# Side-chain swaps in an antibody Fv against a Serratia helix-turn-helix protein

The target, a helix-turn-helix domain-containing protein from Serratia (possibly one domain of it): MNTFRCCINQLAKERGITIKQIAQRIGVSRSTAVRMMNSDALSQSGRQMFAIAVGVTLKDINEICRMIDEMEGDFKKGDNHGH

The starting Fv, with heavy (HC) and light (LC) chains each numbered sequentially: VH: QVQLQQSGAELVKPGASVKLSCKASGYTYTYYYFYWVKQRPGQGLEWIGEIFHLSEKTNFNEKFKSKATLTVDKSSSTAYMQLSSLTSEDSAVYYCTRRLQDGYWGQGTLVTVSA VL: DIQMTQSPASLSVSVGETVTITCRASENIDDNLAWYQQKQGKSPQLLVYAADNLEDGVPSRFSGSGSGTQYSLKINSLQSEDFGSYYCQHYGLTTSTFGGGTKLEIK

Folding the sequences together gives this model.
Amino acid sequence: MNTFRCCINQLAKERGITIKQIAQRIGVSRSTAVRMMNSDALSQSGRQMFAIAVGVTLKDINEICRMIDEMEGDFKKGDNHGH
Amino acid sequence: QVQLQQSGAELVKPGASVKLSCKASGYTYTYYYFYWVKQRPGQGLEWIGEIFHLSEKTNFNEKFKSKATLTVDKSSSTAYMQLSSLTSEDSAVYYCTRRLQDGYWGQGTLVTVSA
Amino acid sequence: DIQMTQSPASLSVSVGETVTITCRASENIDDNLAWYQQKQGKSPQLLVYAADNLEDGVPSRFSGSGSGTQYSLKINSLQSEDFGSYYCQHYGLTTSTFGGGTKLEIK
Repeated sequence: MNTFRCCINQLAKERGITIKQIAQRIGVSRSTAVRMMNSDALSQSGRQMFAIAVGVTLKDINEICRMIDEMEGDFKKGDNHGH
Repeated sequence: QVQLQQSGAELVKPGASVKLSCKASGYTYTYYYFYWVKQRPGQGLEWIGEIFHLSEKTNFNEKFKSKATLTVDKSSSTAYMQLSSLTSEDSAVYYCTRRLQDGYWGQGTLVTVSA
Repeated sequence: DIQMTQSPASLSVSVGETVTITCRASENIDDNLAWYQQKQGKSPQLLVYAADNLEDGVPSRFSGSGSGTQYSLKINSLQSEDFGSYYCQHYGLTTSTFGGGTKLEIK
């Protein structure tokens, strides 16, 4: 699961912004924006472009992604037990 | 289901302040916006401002910067708007909303400023 | 500040007619425009976002169009439940402006 894509999709939904509009704001095609959102190798500058496009800071993106990862980590820890 | 439940009607005197609340329920996360909208009787909609639940960062319509103060209580998922120095021009229904989702508008709070 | 000029302010029409409501922005708003319907005593309801994206559950007789500074909401074959007030809204990343509204009345 790609946490960054999940974060951007949720923020876009809250703001009434389409992926087409995000792509326009970044200066790429819609398909290129989708590939960037799915990439495990997206640079910090690439992540910053998306943050600007949806109207938040890179700090906000990183905090949201951390919160999503912690929720998943907590579920997996709770799966530990025996036998 | 996501719901926004607003506080009850207010009858207040000129010069007083009032604090309106908007409680969000049915969410699994805490990174969303609360938007506030004013509607005077028989008039159109006016955007007041917004607050980002996570960072508590605000943006305002310039007209309302000195009138409204926006806050959130993260633990209760409740947004607040305080209106200060009330005049008859502040008599209106005030809505909270998360914009662009069905069922994400509160029911509105009527504020009546009367001597 | 972006100004939104909505017209007409009111319109008296019959069921079955086609209605067009327009909004003009003081500058390019890049399709960041929504349309709302508000029935008396109720909260507004979203019809269209991003200029031409119909919200789920909204009847297909509603459509949005336009770009740049000129936007329209069209209601084909008006139904009795469509009477009420309509608002356009520009929504930017840090500010928002509603149009003045259009009251749609039964003739």

Every structure and effect described here is a computed prediction, and none rests on a binding measurement.

## HC p.Gln101Lys and LC p.Asn32Gly

Put simply, HC p.Gln101Lys with LC p.Asn32Gly is predicted to make this binder stick more tightly. In CDR-H3, HC Lys101 packs against target Lys13 as glutamine did, now bringing like charges together. In CDR-L1, glycine gives up the asparagine's hydrogen bonds to target Gln21 and Arg25, while LC Leu93 gains contact with Arg25. These contacts do not readily explain the gain, and neither swap can be credited alone. This variant becomes the working design.

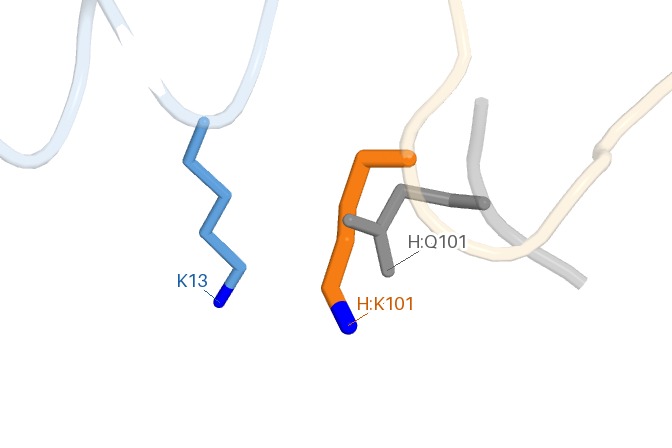
HC p.Gln101Lys beside target Lys13, with the old side chain in gray, the new in orange and target residues in blue. Throughout, dashed lines are the polar contacts of just the one model drawn; the text counts only contacts that most of the models share.

## HC p.Leu54Ser

As a result of HC p.Leu54Ser, much of the predicted affinity is lost. The CDR-H2 leucine lies against Glu63, Ile64 and Met67 on a target helix; with serine, the binder cannot be placed reliably. A small polar side chain probably cannot cover this largely nonpolar patch. Leucine stays.

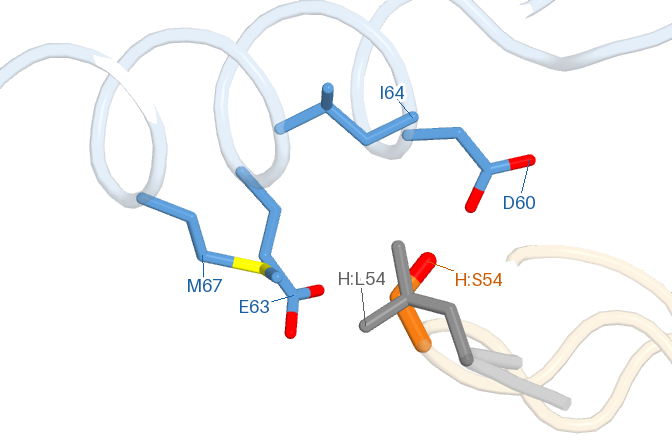
HC p.Leu54Ser with target Asp60, Glu63, Ile64 and Met67.

## HC p.Tyr33Ser

The modelled effect of HC p.Tyr33Ser on binding is strongly negative. The CDR-H1 tyrosine both hydrogen-bonds to and packs against target Arg15, which serine only grazes. Its neighbours rearrange too: HC Tyr31 moves from target Gln10 toward Leu11 and Asp60, HC Tyr32 leaves Glu14, and HC Phe52 leaves Asp60. The ring seems to support the surrounding interface, and it is retained.

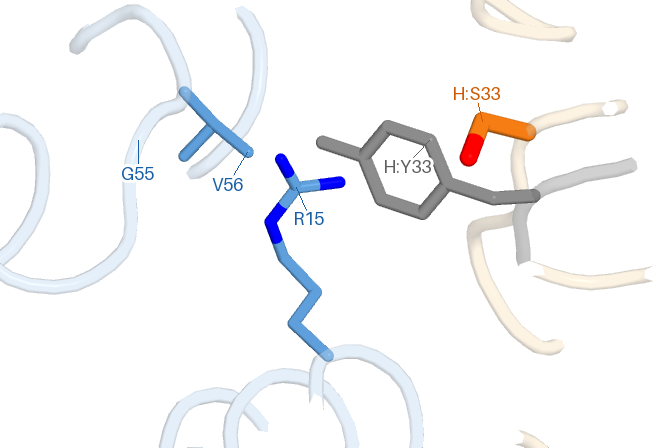
HC p.Tyr33Ser with target Arg15, Gly55 and Val56.

## LC p.Tyr91Arg

Variant LC p.Tyr91Arg behaves as a compromised binder in the prediction. The CDR-L3 tyrosine rests on Gly16, in a target loop, and hydrogen-bonds to its backbone. Arginine only brushes Arg15 and Gly16, and HC Tyr29 loses touch with target Met71. Glycine leaves its backbone exposed, which plausibly suits a flat ring better than a flexible chain. The swap is dropped.

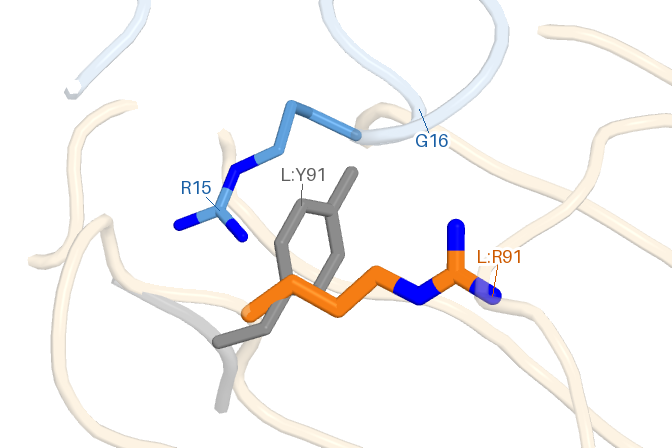
LC p.Tyr91Arg with target Arg15 and Gly16.

## HC p.Arg98Tyr, HC p.Leu100Met and LC p.Asn53Arg

With HC p.Arg98Tyr, HC p.Leu100Met and LC p.Asn53Arg, predicted engagement with the target fades. In CDR-H3, HC Arg98 forms a salt bridge with target Glu14, whereas tyrosine finds no lasting partner. HC Met100 keeps the leucine's contact with Gly16 and adds a backbone hydrogen bond to Glu14. In CDR-L2, LC Arg53 packs on target Thr18, which asparagine hardly reached. The lost charge pair may outweigh these additions, though no swap is isolated. None is kept.

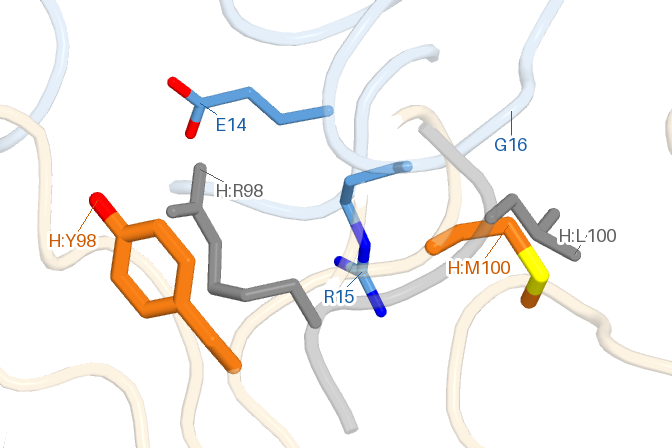
HC p.Leu100Met and HC p.Arg98Tyr with target Glu14, Arg15 and Gly16.

## HC p.Tyr31Asn and HC p.Tyr32Phe

Put simply, HC p.Tyr31Asn with HC p.Tyr32Phe is expected to make the binder stick less tightly. HC Tyr31 in CDR-H1 spans target Gln10, Ile64 and Met67; asparagine hydrogen-bonds to Gln10 and keeps Ile64 but misses Met67. HC Phe32 packs against target Glu14 as tyrosine did, and HC Tyr29 picks up Gln10. Losing a ring or a hydroxyl could matter, but the contacts do not settle the cause. Both tyrosines stay.

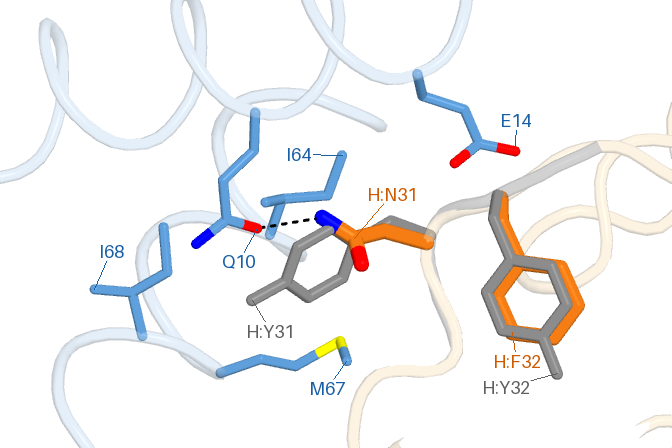
HC p.Tyr31Asn and HC p.Tyr32Phe with target Gln10, Glu14, Ile64 and Met67.

## HC p.Tyr33Lys and LC p.Asn53Gly

As a result of HC p.Tyr33Lys and LC p.Asn53Gly, computed affinity falls sharply. No dependable binding arrangement emerges. LC Asn53 only skims target Thr18, so suspicion falls on HC position 33, where a positive charge replaces the ring that held target Arg15. That remains an inference, and both swaps are discarded.

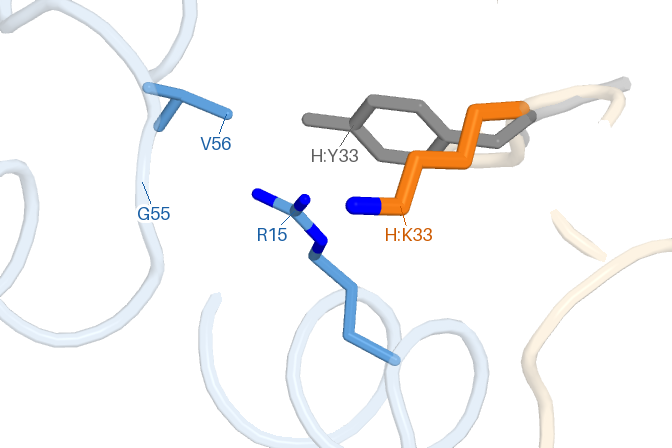
HC p.Tyr33Lys, laid onto the working design's pose, with target Arg15, Gly55 and Val56.

## LC p.Ala50Val

The predicted effect of LC p.Ala50Val on binding is severely negative. This CDR-L2 alanine sits just at the edge of target Gly16, Thr18 and Gln21, and with valine the complex has no convincing pose. There may be no room for a branched side chain: a residue that makes little contact can still matter by being small. Alanine stays.

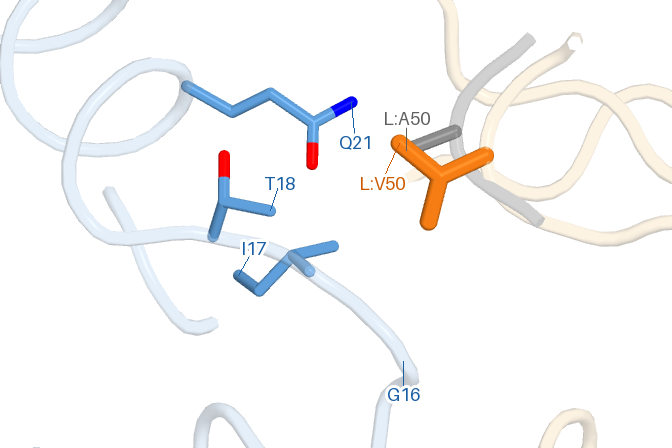
LC p.Ala50Val with target Gly16, Ile17, Thr18 and Gln21.

## HC p.Tyr33Leu and HC p.Arg99Asp

The variant with HC p.Tyr33Leu and HC p.Arg99Asp is modelled as a badly compromised binder. The original residues contact target Arg15 and Glu14 respectively, while the variant cannot be positioned with confidence. Leucine lacks the aromatic face that can lie against an arginine, and aspartate in CDR-H3 would bring negative charge toward Glu14. Either could be responsible, and neither is kept.

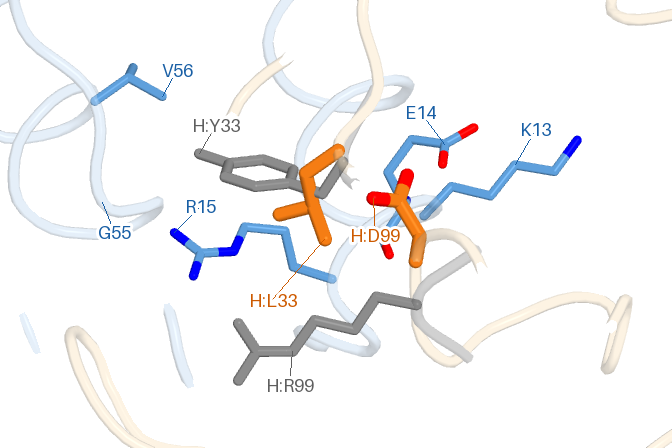
HC p.Arg99Asp and HC p.Tyr33Leu, laid onto the working design's pose, with target Lys13, Glu14, Arg15 and Val56.

## LC p.Leu93Pro

The LC p.Leu93Pro variant's engagement with the target likely fades in the model. Proline in CDR-L3 preserves the backbone hydrogen bond to target Arg15 and the packing on Arg25, but loses the leucine's contacts with Val54 and Gly55. HC Tyr29 also parts from target Met71. Leucine's longer nonpolar reach appears useful, and it remains.

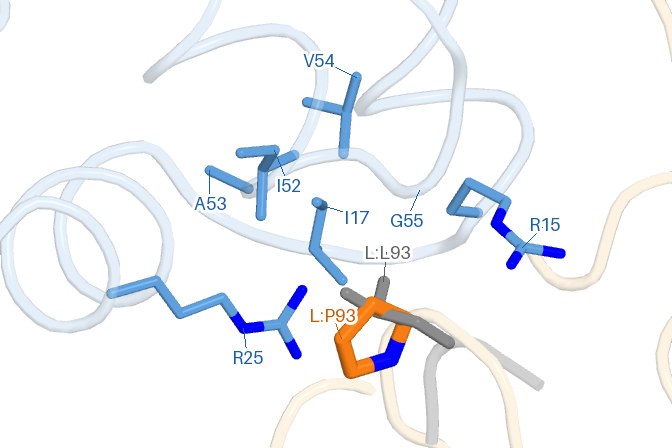
LC p.Leu93Pro with target Arg15, Arg25, Val54 and Gly55.

## HC p.Tyr31His

Put simply, HC p.Tyr31His is predicted to leave the binder sticking about as well as before. Yet histidine holds none of the tyrosine's contacts with target Gln10, Ile64 and Met67 steadily. Those contacts therefore look dispensable, which cautions against blaming lost packing for the earlier asparagine variant. The working design keeps tyrosine.

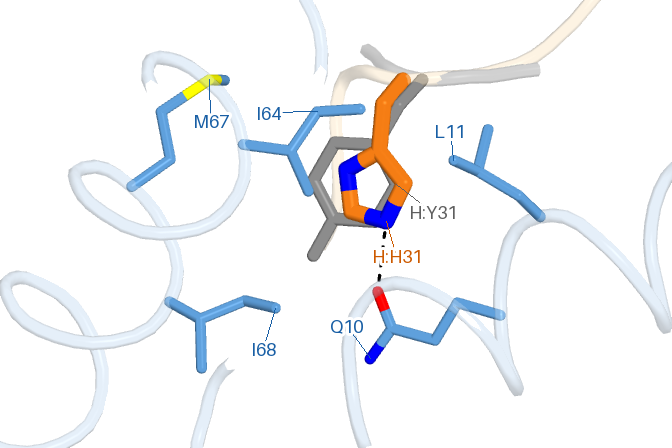
HC p.Tyr31His with target Gln10, Leu11, Ile64 and Met67.

## HC p.Tyr33Arg and HC p.Arg98Lys

As a result of HC p.Tyr33Arg and HC p.Arg98Lys, a large share of the expected affinity is lost. HC Arg33 hydrogen-bonds to the backbone of target Glu14, but crowds Arg15 with like charge where tyrosine packed against it. HC Lys98, though still positive, loses the salt bridge to Glu14. HC Lys101 gains a backbone bond to target Lys13, and HC Phe52 leaves Asp60. The lost ring and lost bridge may both contribute, and the pair is set aside.

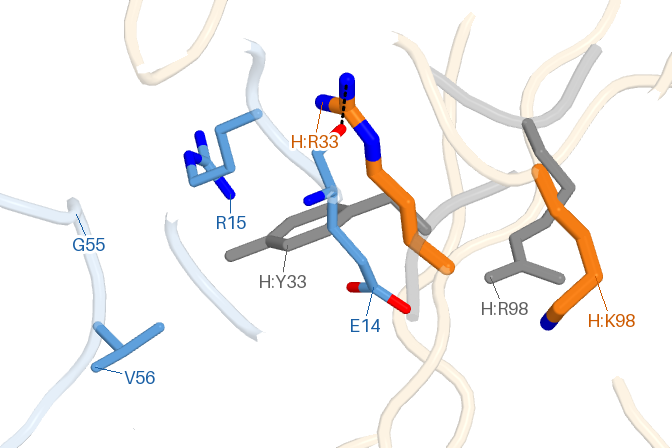
HC p.Tyr33Arg and HC p.Arg98Lys with target Glu14, Arg15, Gly55 and Val56.

## HC p.Leu54Ile and LC p.Tyr91Glu

The computed effect of HC p.Leu54Ile with LC p.Tyr91Glu is strongly negative. The variant yields no trustworthy pose. Isoleucine is nonpolar but branches nearer the backbone, so it may fit target Glu63, Ile64 and Met67 differently. Glutamate removes the ring over target Gly16. The pairing cannot show whether isoleucine alone is tolerated, and neither swap goes forward.

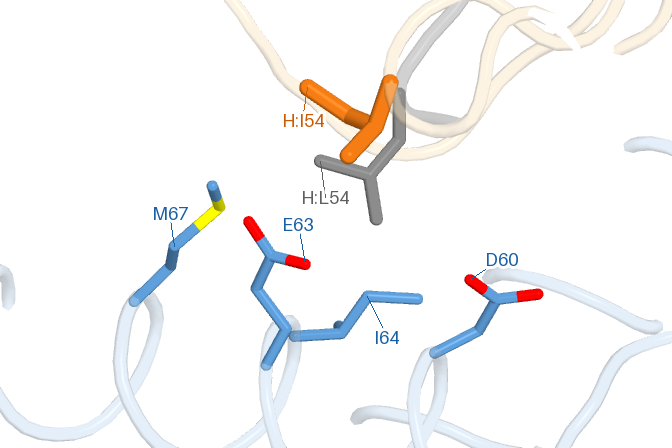
HC p.Leu54Ile, laid onto the working design's pose, with target Asp60, Glu63, Ile64 and Met67.

## LC p.Tyr91Met

Variant LC p.Tyr91Met behaves as a much poorer binder in the model. Methionine only grazes target Arg15, losing both the packing on Gly16 and the hydrogen bond to its backbone. Since an uncharged replacement also fares poorly, charge alone is unlikely to explain this position. The ring and its hydroxyl seem to be what counts, and tyrosine stays.

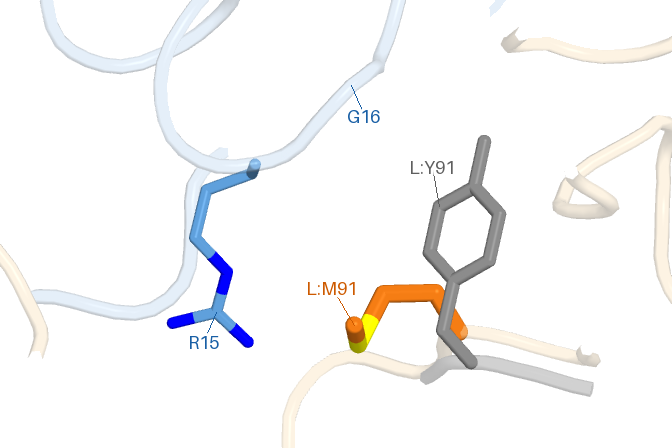
LC p.Tyr91Met with target Arg15 and Gly16.

## HC p.Tyr33Trp, HC p.Arg99Asn and HC p.Leu100Arg

With HC p.Tyr33Trp, HC p.Arg99Asn and HC p.Leu100Arg, predicted engagement with the target intensifies. Tryptophan gives up the tyrosine's hydrogen bond to target Arg15 but packs across Leu11, Glu14, Arg15 and Val56. HC Asn99 maintains contact with Glu14, while HC Arg100 trades packing on Gly16 for a position near the like-charged Arg15.

Elsewhere, HC Tyr35 gains a hydrogen bond to target Arg15, HC Tyr29 exchanges Met71 for hydrogen bonds to Gln10 and Glu14, and LC Leu93 loses Val54. The broader aromatic surface is a plausible source of the gain, but it is not tested alone. All three swaps enter the working design.

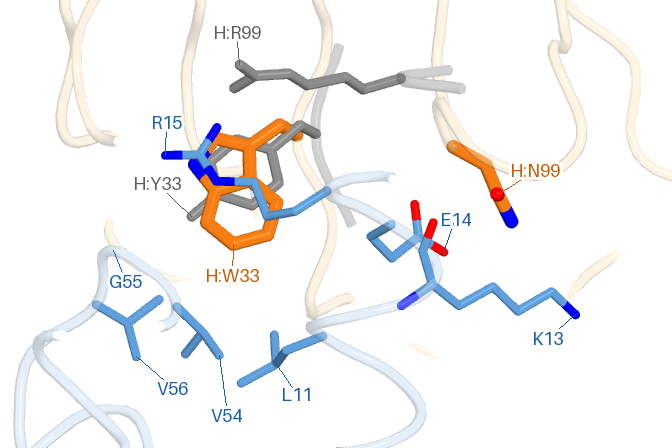
HC p.Tyr33Trp and HC p.Arg99Asn with target Leu11, Glu14, Arg15 and Val56.

## LC p.Glu55Ala

Put simply, LC p.Glu55Ala is predicted to make the binder stick more tightly. Neither residue at this CDR-L2 position has a stable contact with the target, and HC Tyr35 loses its hydrogen bond to target Arg15. The contacts do not explain the gain; removing a charge may act indirectly. Alanine joins the working design.

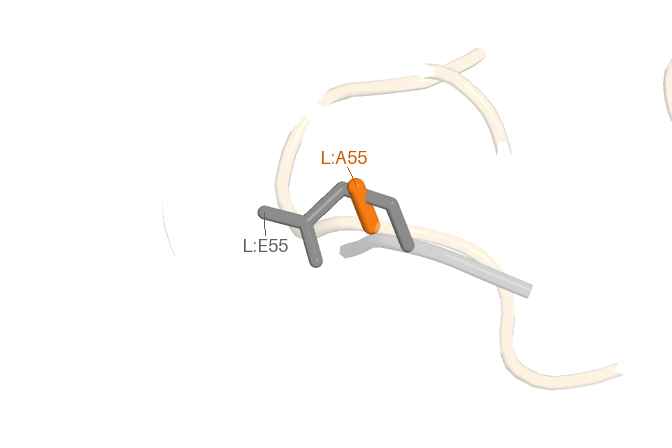
LC p.Glu55Ala, with no target residue close enough to be drawn.

## HC p.Tyr29Leu

As a result of HC p.Tyr29Leu, predicted affinity is neither noticeably gained nor lost. In the current working design, this CDR-H1 tyrosine no longer has a steady partner. Leucine packs against target Met71, but that contact apparently adds little. Tyrosine stays.

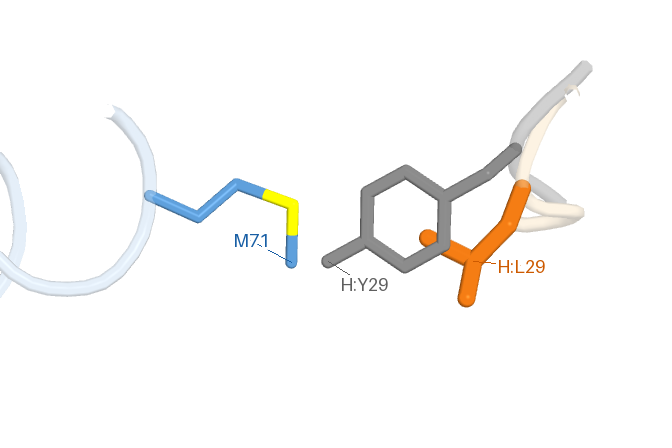
HC p.Tyr29Leu with target Met71.

## The resulting design

The best design overall carries HC p.Tyr33Trp, p.Arg99Asn, p.Leu100Arg and p.Gln101Lys, with LC p.Asn32Gly and p.Glu55Ala. It is predicted to bind far better than the starting Fv, and its interface is modelled with confidence.

Its sequence: VH: QVQLQQSGAELVKPGASVKLSCKASGYTYTYYWFYWVKQRPGQGLEWIGEIFHLSEKTNFNEKFKSKATLTVDKSSSTAYMQLSSLTSEDSAVYYCTRNRKDGYWGQGTLVTVSA VL: DIQMTQSPASLSVSVGETVTITCRASENIDDGLAWYQQKQGKSPQLLVYAADNLADGVPSRFSGSGSGTQYSLKINSLQSEDFGSYYCQHYGLTTSTFGGGTKLEIK

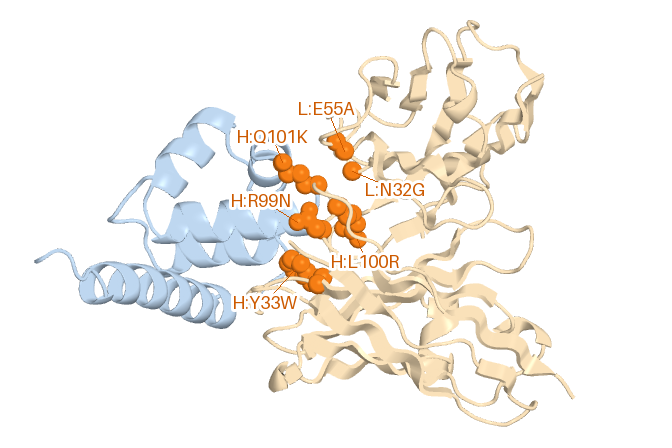
The whole final complex, with the target in pale blue, the binder in pale orange and side chains that differ from the start as orange spheres.

## What this target wants from a binder

The predictions favor a binder centred on target Glu14, Arg15 and Gly16, where a helix runs into a loop. HC position 33 suits a large aromatic residue against Arg15, with tryptophan also reaching Leu11 and Val56. LC position 91 suits tyrosine, which covers Gly16 and bonds to its backbone. HC Arg98 pairs with Glu14, and both variants replacing it fare worse, though each carries other swaps. HC Glu50 pairs with Arg15 and HC Phe52 covers Leu11, Val56 and Asp60, but neither is tested.

On the flanks, the models favor leucine at HC position 54, against target Ile64 and Met67, and at LC position 93, against Arg25 and Val54. They also favor alanine at LC positions 50 and 55. HC positions 29 and 31 look more forgiving, accepting leucine and histidine respectively.

The predictions argue against nonaromatic residues at HC position 33 or LC position 91, serine at HC position 54, proline at LC position 93 and added bulk at LC position 50. Nearby like charges need not rule a design out: HC Arg100 and Lys101 both arrive in improved variants, and in the final model both hydrogen-bond to the target's backbone.